Antibody substitutions against an alphaproteobacterial DNA starvation/stationary phase protection protein

This site asked an antibody to match two kinds of chemistry at once. Its helical face displayed leucines and alanines bordered by charged residues, while the neighboring loop offered polar side chains, glutamates and exposed backbone. A binder had to cover the greasy surface without stranding polar groups away from water or a partner. The target was the DNA starvation/stationary phase protection protein from Alphaproteobacteria, and the binder was an antibody Fv. All structures and effects on binding described here were computed, and none was tested by experiment.

Target sequence: MTKATVESLKVGFSNTYALYLKTQNYHWNVKGPDFAQLHVFLEGQYQELAETVDDLAERIVTLGGKAPGSFREFQSLMTTNEAPEGSLSALEMIEDLLLSYATTISSLRDVLPHCSENTDAGTEDLISSVIGALEKKAWMLRAHLKQ

Starting Fv: VH: QVQLQQSDAELVKPGASVKISCKASGYTLAFYPSHWVKQKPEQGLEWIGYIFPEFGLFKYNEKFKGKATLTADKSSSTAYMQLNSLTSEDSAVYFCKMDHPEYWGQGTTLTVSS VL: DIVMTQSQKFMSTSLGNRVSVTCKASQNVSINFAWFQQKPGQSPKTLIYSAINRASGVPDRFTGSGSGTDFTLTINNVQSEDLAEYFCQQGSFNPITFGGGTKLEIK

The two are predicted to dock like this:
């Protein structure tokens, strides 16, 4: 029961870490007329994601698990795509981030049934808070796509 | 259990339009991209595009812009693809699909015949 | 568009053998890559996503390997139910593109 919570949490954590790295990648590589705004905006987002990954990793450890901490572990656990190596426009970067947000949020939602089964209020509270924060970040990204 | 159930096979005349449905059960369709794929007999697969209702996103393969229109109904958990101005080149099996989790619909055969 | 090349259109093997299906991308697609199985008269089924991860319910005799441009699906201990066509797909660049397929026949 706790093992199922930990294993599902590892997937959500690994997706969040992948999202953090992708946001950082696009902060570095974005080009175009909106560079100055996007550069700062994406920096703020990955800084918040860094705090989120720390919270998720420490919850894994609190539950008696070992937090994943290598690129090989992340590749085997994550369900989101990596940033493509070619050039993307700023709009394409934002769209790709939104797809990664969807996958990450979904994987975090998958933790919640295990929390209910085990009466794990601590994990449930954390996951609900993280989902809300991720949804807010996704909304702010989506606002860049259309008027 | 997650399932993608597509509408029945269609036989239509050239110049008509058709709307193919893909109903999701066991998950909330709005929270995931729904992809559409075309397969002609003895040929490979062609990606048509996706719709992602939660974020209001969609993307089309340029080859299918003007041919296909993707929509979704969040309340019925159903994605739709409308194909317009049908020709014999549109005769194919069409699939809906989601990536994560990994599921394919059963396919909808479209036959365009005079 | 990214061209996905499966150089072998047909492969033939015997039960219990090991077979490898290859796919080459025209440019680097990282790990944004999947393998599908399509049995005669059926819809495709996802075997491998993110280059190496087995989809739910896929036997461990199927393994994916590679990254970047060169990818391999390995089927160990081939079974009669493995008679199918196998397709690769890249997901790094729009439009998403598929390989032409490899039909596996079992003697």
């Amino acid at each position: 029961m706790t093992k199922a919570t930990v294993e599902s949490l590892k997937v959500g954590f690994s997706n969040t870490y992948a999202l953090y790295l992708k946001t950082q990648n696009y902060h570095w590589n974005v080009k175009g007329p909106d560079f100055a705004q996007l550069h700062v905006f994406l920096e703020g987002q990955y800084q918040e994601l860094a705090e989120t990954v720390d919270d998720l990793a420490e919850r894994i450890v609190t539950l008696g698990g070992k937090a994943p901490g290598s690129f090989r572990e992340f590749q085997s656990l994550m369900t989101t795509n990596e940033a493509p190596e070619g050039s993307l426009s700023a709009l394409e970067m934002i769209e790709d981030l939104l797809l990664s947000y969807a996958t990450t949020i979904s994987s975090l939602r998958d933790v919640l049934p295990h929390c209910s089964e085990n009466t794990d209020a601590g994990t449930e509270d954390l996951i609900s808070s993280v989902i809300g924060a991720l949804e807010k970040k996704a909304w702010m990204l989506r606002a860049h796509l259309k008027q | 259990q997650v399932q993608l159930q597509q509408s029945d096979a269609e036989l239509v005349k050239p110049g008509a339009s058709v709307k193919i449905s893909c109903k999701a059960s066991g998950y909330t369709l709005a929270f995931y991209p729904s992809h559409w794929v075309k397969q002609k007999p003895e040929q490979g697969l062609e990606w048509i595009g996706y719709i992602f209702p939660e974020f209001g996103l969609f993307k089309y393969n340029e080859k299918f812009k003007g041919k296909a229109t993707l929509t979704a109904d969040k309340s019925s958990s159903t994605a739709y693809m409308q194909l317009n101005s049908l020709t014999s080149e549109d005769s194919a099996v069409y699939f809906c699909k989601m990536d994560h989790p990994e599921y394919w619909g059963q396919g909808t055969t479209l036959t365009v015949s005079s | 568009d990214i061209v996905m090349t499966q150089s072998q259109k047909f492969m033939s093997t015997s039960l219990g053998n090991r077979v490898s299906v290859t796919c080459k991308a025209s440019q680097n697609v990282s790990i944004n890559f999947a393998w599908f199985q399509q049995k005669p008269g059926q819809s495709p089924k996802t075997l491998i996503y993110s280059a190496i991860n087995r989809a739910s319910g896929v036997p461990d005799r199927f393994t994916g390997s590679g990254s970047g441009t060169d990818f391999t699906l390995t089927i160990n201990n081939v079974q009669s139910e493995d008679l199918a066509e196998y397709f690769c797909q890249q997901g790094s660049f729009n439009p998403i593109t598929f390989g032409g397929g490899t039909k596996l026949e079992i003697k």

Heavy-chain residues carry the prefix H:, light-chain residues carry L:, and target residues have no prefix. Numbering is sequential along each chain and follows no antibody scheme.

In the starting model, the heavy chain lay mainly over the helices around L98, L99 and A102, with a salt bridge from H:K59 to E95. The light chain followed the stretch from Q75 to the loop around E85. Each mutant was made from the running best and compared with it.

L:G91Q, in CDR-L3, strengthened the modelled interaction. The glycine had only grazed N81, whereas the glutamine made a backbone hydrogen bond with it. Across the interface, H:F55 gained a backbone hydrogen bond with R142, although H:F52 lost L99 and H:E54 came near the like-charged E135. A firmer hold on the polar loop was a plausible source of the gain, and this mutant became the running best.

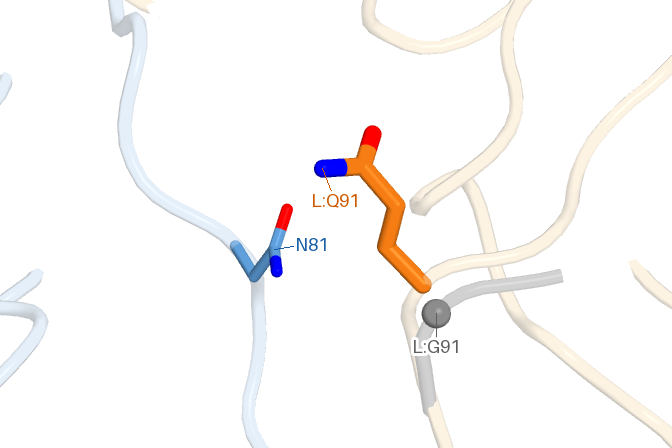
L:G91Q is shown beside N81, with the old side chain in gray, the new one in orange and target residues in blue. Here and below, any dashes link polar atoms that lie close in one sampled model; the text goes by what most predictions agree on, which may be fewer bonds.

Combining L:S30G with L:Q91S left the modelled interaction about the same. Glycine in CDR-L1 gave up the hydrogen bond from L:S30 to E82. Serine at L:91 kept the backbone hydrogen bond with N81 and added another to the same residue. A small polar side chain could evidently engage N81 too, though a gain there may have masked a loss at E82. Neither substitution was kept.

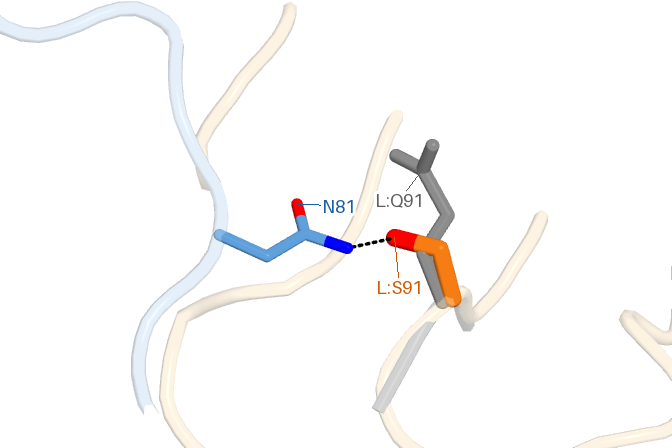
L:Q91S is shown with target residue N81.

With H:Y50P in CDR-H2, the modelled interaction got weaker. The tyrosine had rested against L99, and proline made no lasting contact with the target. H:F52 picked up L99, but H:L57 lost L98. Removing a broad ring from the leucine patch probably cost nonpolar contact, and proline may also have strained the local backbone. The tyrosine stayed.

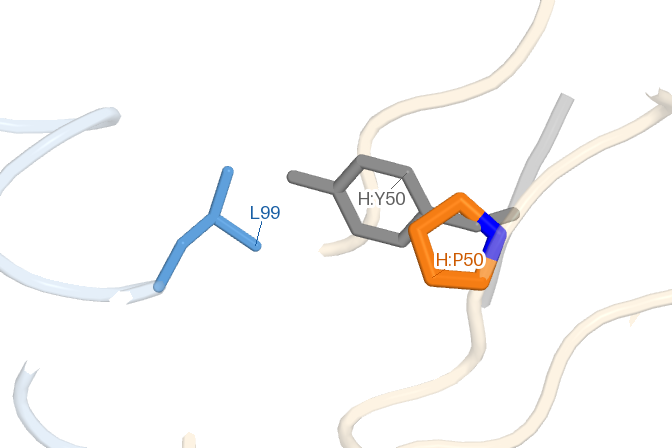
H:Y50P is shown with target residue L99.

The mutant carrying H:F31Y, H:Y50E and L:S30H had a much weaker modelled interaction and was discarded. The original residues had met R109, L99 and E82, respectively, but the mutant could not be placed reliably on the target, so its contacts were unknown. Putting a carboxylate against L99 was one likely problem, consistent with H:50 needing nonpolar bulk, but the substitutions could not be judged separately.

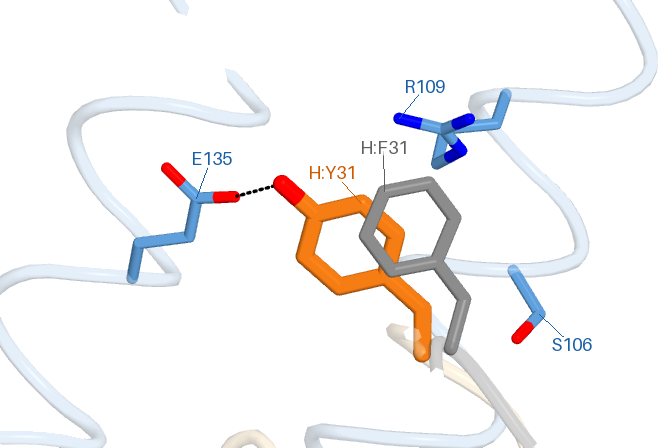
H:F31Y is shown with target residues S106, R109 and E135.

H:L57N together with L:I52F made the modelled interaction far weaker. In CDR-H2, the leucine had nestled against L98, while asparagine only brushed L98 and R142. In CDR-L2, phenylalanine lay against Q75 just as isoleucine had. The contacts pointed toward the polar amide being a poor partner for the leucine patch, although a cost from the larger ring at L:52 could not be excluded. Both were dropped.

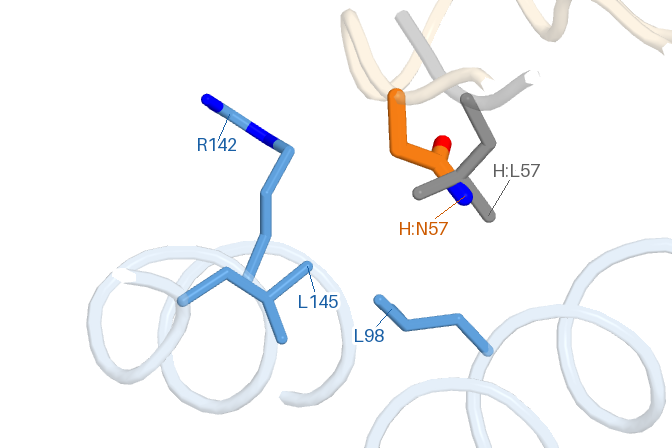
H:L57N is shown with target residues L98, R142 and L145.

The modelled interaction hardly changed with H:F55G in CDR-H2. The phenylalanine had covered L98, Y101, A102 and A138 and made a backbone hydrogen bond with R142. Glycine merely skimmed L98, R142 and L145, and H:F31 also lost R109. The neighbors may have compensated: H:F52 regained L99, H:L57 reached E95, and H:E54 left E135 and formed a backbone hydrogen bond with R142. Extensive contact thus did not make the ring indispensable, but the running best retained it.

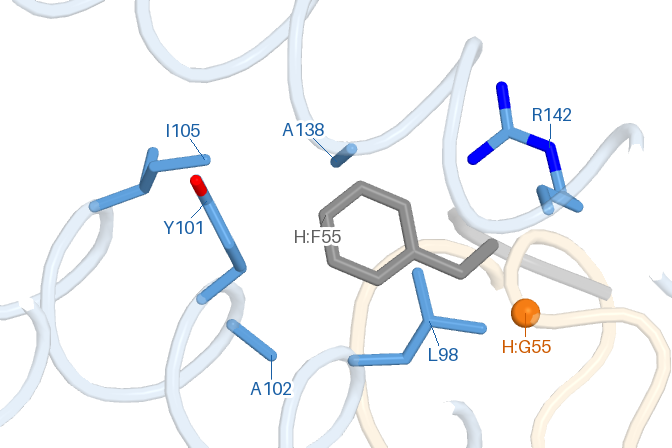
H:F55G is shown with target residues L98, Y101, A102, A138 and R142.

H:P33Y, in CDR-H1, also produced no clear change in the modelled interaction. Proline had scarcely reached L99, whereas tyrosine settled against L99 and A102. In addition, H:F31 made a backbone hydrogen bond with S106, H:Y32 bonded to D110 and H:F55 touched I105. These contacts did not explain the lack of benefit, and the substitution was not adopted.

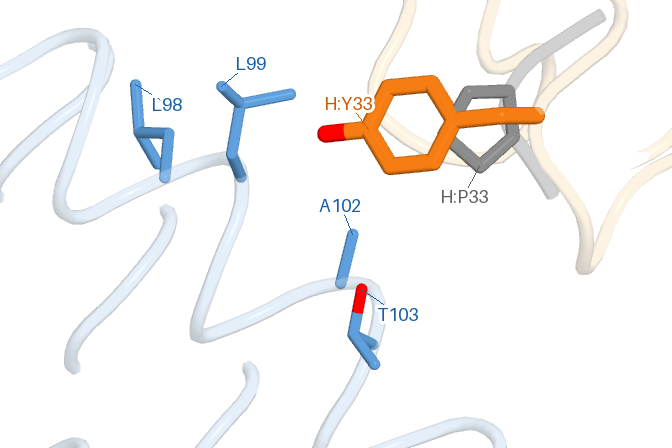
H:P33Y is shown with target residues L98, L99, A102 and T103.

After H:H100T in CDR-H3, the modelled interaction was about as strong as before. The histidine, which had faced T79 in the starting model, lay against S106 in the running best and hydrogen-bonded to D110. Threonine instead touched and hydrogen-bonded to T103, and H:F52 recovered L99. One polar contact seemed to stand in for another, and histidine was retained.

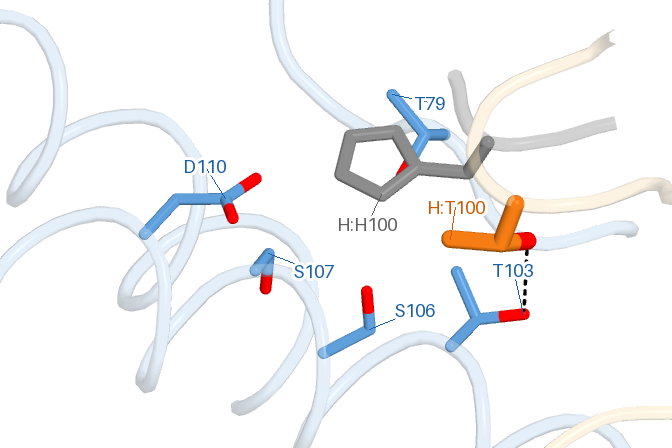
H:H100T is shown with target residues T103, S106 and D110.

The combination of H:F52L, L:I31Y and L:F93L gave a stronger modelled interaction. Leucine at H:52 in CDR-H2 preserved the contact with A102. Tyrosine at L:31 in CDR-L1 kept Q75 but let go of E82, and leucine at L:93 in CDR-L3 kept P84 but let go of G86. Elsewhere, H:H100 hydrogen-bonded to the T79 backbone and L:Q91 fitted against N81, while the hydrogen bonds from H:F55 to R142 and from L:N28 to E85 disappeared. Smaller nonpolar side chains may have let the Fv sit better on the loop, but no single substitution could be credited. All three entered the running best.

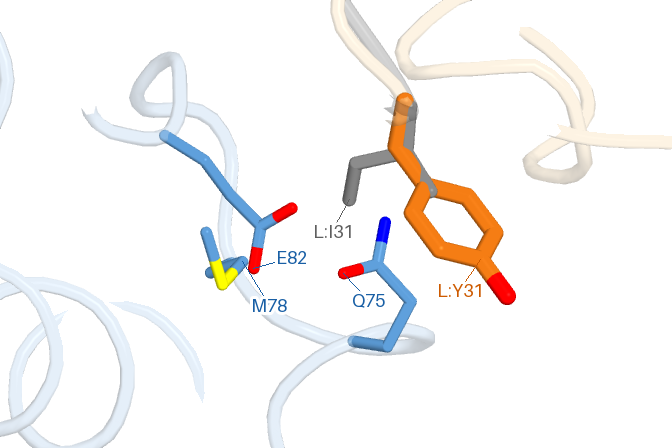
L:I31Y is shown with target residues Q75, M78 and E82.

A much weaker modelled interaction followed from H:F31Y, H:H100T and L:N32H. Tyrosine at H:31 in CDR-H1 added A102, I105 and a hydrogen bond with E135 to the existing R109 contact. Threonine at H:100 still touched T79 but lost the bond to its backbone and the contact with T103. Histidine at L:32 in CDR-L1 kept the asparagine's hold on N81 and the E82 backbone, adding a hydrogen bond with N81 and closer contact with E82. Meanwhile, L:S30 lost E82, and L:N53 lost both the Q75 backbone and S76. Disruption along this stretch may have outweighed the new contacts, and the mutant was set aside.

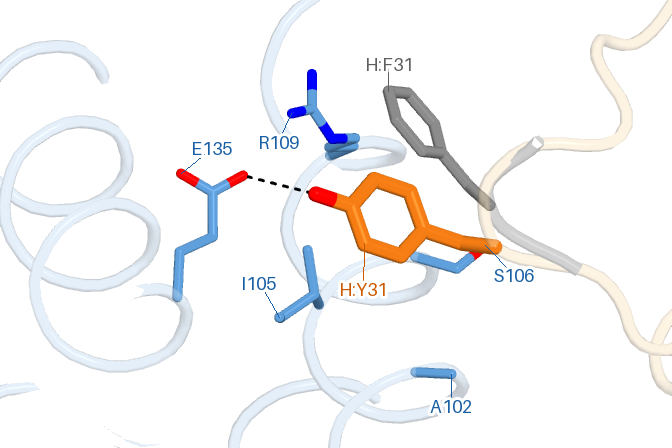
H:F31Y is shown with target residues A102, I105, R109 and E135.

On its own, L:N32E sharply weakened the modelled interaction. Like asparagine, glutamate touched N81 and hydrogen-bonded to the E82 backbone, but it also brought a negative charge close to E82. L:N53 again came away from Q75 and S76, and H:H100 lost T103. Repulsion was a likely contributor. Because the histidine mutant had lost the same L:N53 contacts, a side chain larger than asparagine may also have been hard to accommodate. Asparagine stayed.

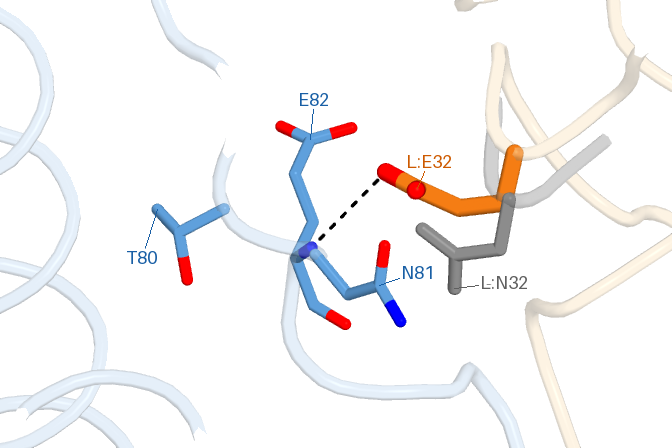
L:N32E is shown with target residues T80, N81 and E82.

Pairing L:Y31D with L:N53S left the modelled interaction far weaker. Aspartate at L:31 kept the contact with Q75 but placed its charge against E82. In CDR-L2, serine bonded to the S76 backbone, replacing the asparagine's bond to the Q75 backbone and its contact with S76. The hydrogen bonds from L:S30 to E82 and from L:Q91 to N81 were lost as well. This was consistent with repulsion near E82 loosening the loop contacts, though the serine's share was unknown. Neither substitution was carried forward.

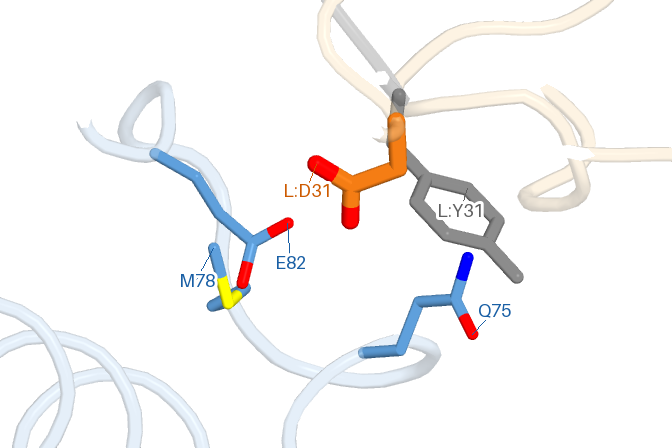
L:Y31D is shown with target residues Q75, M78 and E82.

With H:P33I and L:I52T, the modelled interaction got stronger. Isoleucine at H:33 sat against L99, which proline had hardly reached, while threonine at L:52 stayed as marginal to Q75 as the isoleucine it replaced. Better nonpolar contact was a possible cause. However, tyrosine at H:33 had reached L99 without benefit, so side-chain shape or the substitution at L:52 may have mattered. Both were added to the running best.

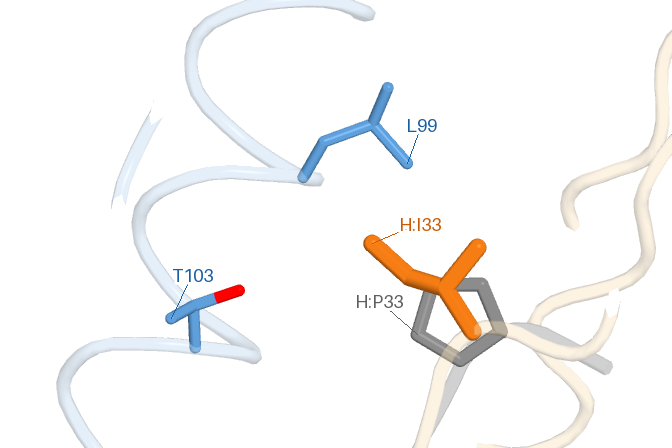
H:P33I is shown with target residues L99 and T103.

H:P53A, H:F55Y and L:N32E together greatly weakened the modelled interaction. Neither proline nor alanine at H:53 in CDR-H2 held a steady target contact. Tyrosine at H:55 kept L98, A102, A138 and R142 but lost Y101, and glutamate at L:32 retained the asparagine's contacts while again crowding the charge of E82. H:H100 gained a backbone hydrogen bond with S106, but H:F31 lost S106 and R109, and L:N28 lost E85. Since L:N32E had been very costly alone, it was the leading suspect, and the mutant was dropped.

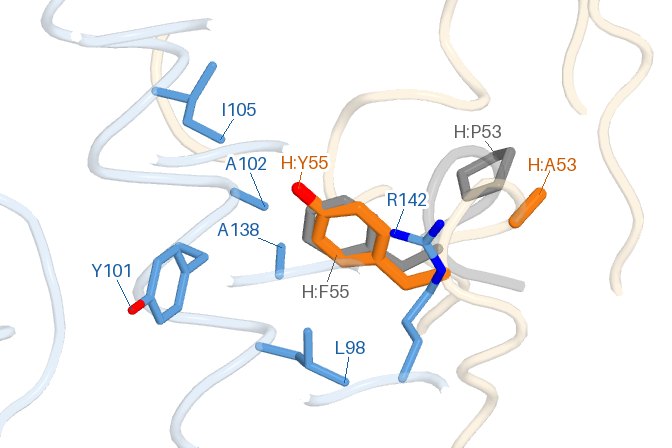
H:F55Y and H:P53A are shown with target residues L98, Y101, A102, A138 and R142.

The best design overall carried H:P33I, H:F52L, L:I31Y, L:I52T, L:G91Q and L:F93L. Its modelled interaction was far stronger than that of the starting Fv, and its interface was predicted with confidence.

Final Fv: VH: QVQLQQSDAELVKPGASVKISCKASGYTLAFYISHWVKQKPEQGLEWIGYILPEFGLFKYNEKFKGKATLTADKSSSTAYMQLNSLTSEDSAVYFCKMDHPEYWGQGTTLTVSS VL: DIVMTQSQKFMSTSLGNRVSVTCKASQNVSYNFAWFQQKPGQSPKTLIYSATNRASGVPDRFTGSGSGTDFTLTINNVQSEDLAEYFCQQQSLNPITFGGGTKLEIK

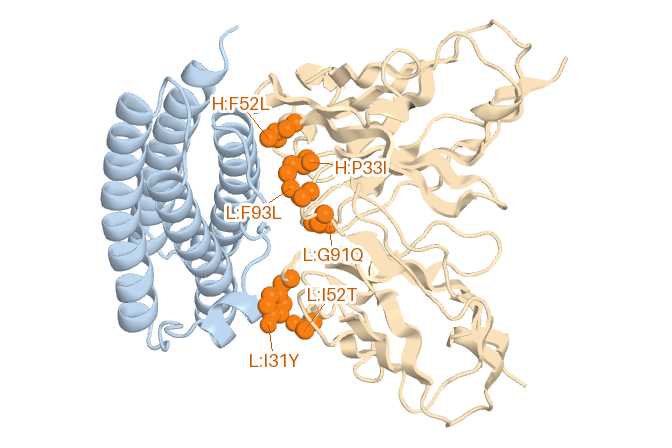
The whole final complex is shown with the target in pale blue, the binder in pale orange and the side chains that differ from the start as orange spheres.

On the helical face, the predictions favored nonpolar cover for L98, L99 and A102, with an aromatic ring at H:50 and aliphatic side chains at H:33, H:52 and H:57. The salt bridge from H:K59 to E95 persisted at the edge, although it was never tested by substitution. The ring at H:55 made broad contact but appeared replaceable.

Along the loop and its approach, the predictions favored neutral hydrogen-bonding groups: glutamine or possibly serine at L:91 for N81, asparagine at L:32 for the E82 backbone, and asparagine at L:53 for the Q75 backbone. Tyrosine at L:31 and leucine at L:93 flanked these in the best design. The clearest things to avoid were negative charge near E82, at L:32 and probably L:31, and the loss of nonpolar bulk at H:50 and probably H:57. Extra contacts were not enough on their own, especially when the hydrogen bonds from Q75 to E82 gave way.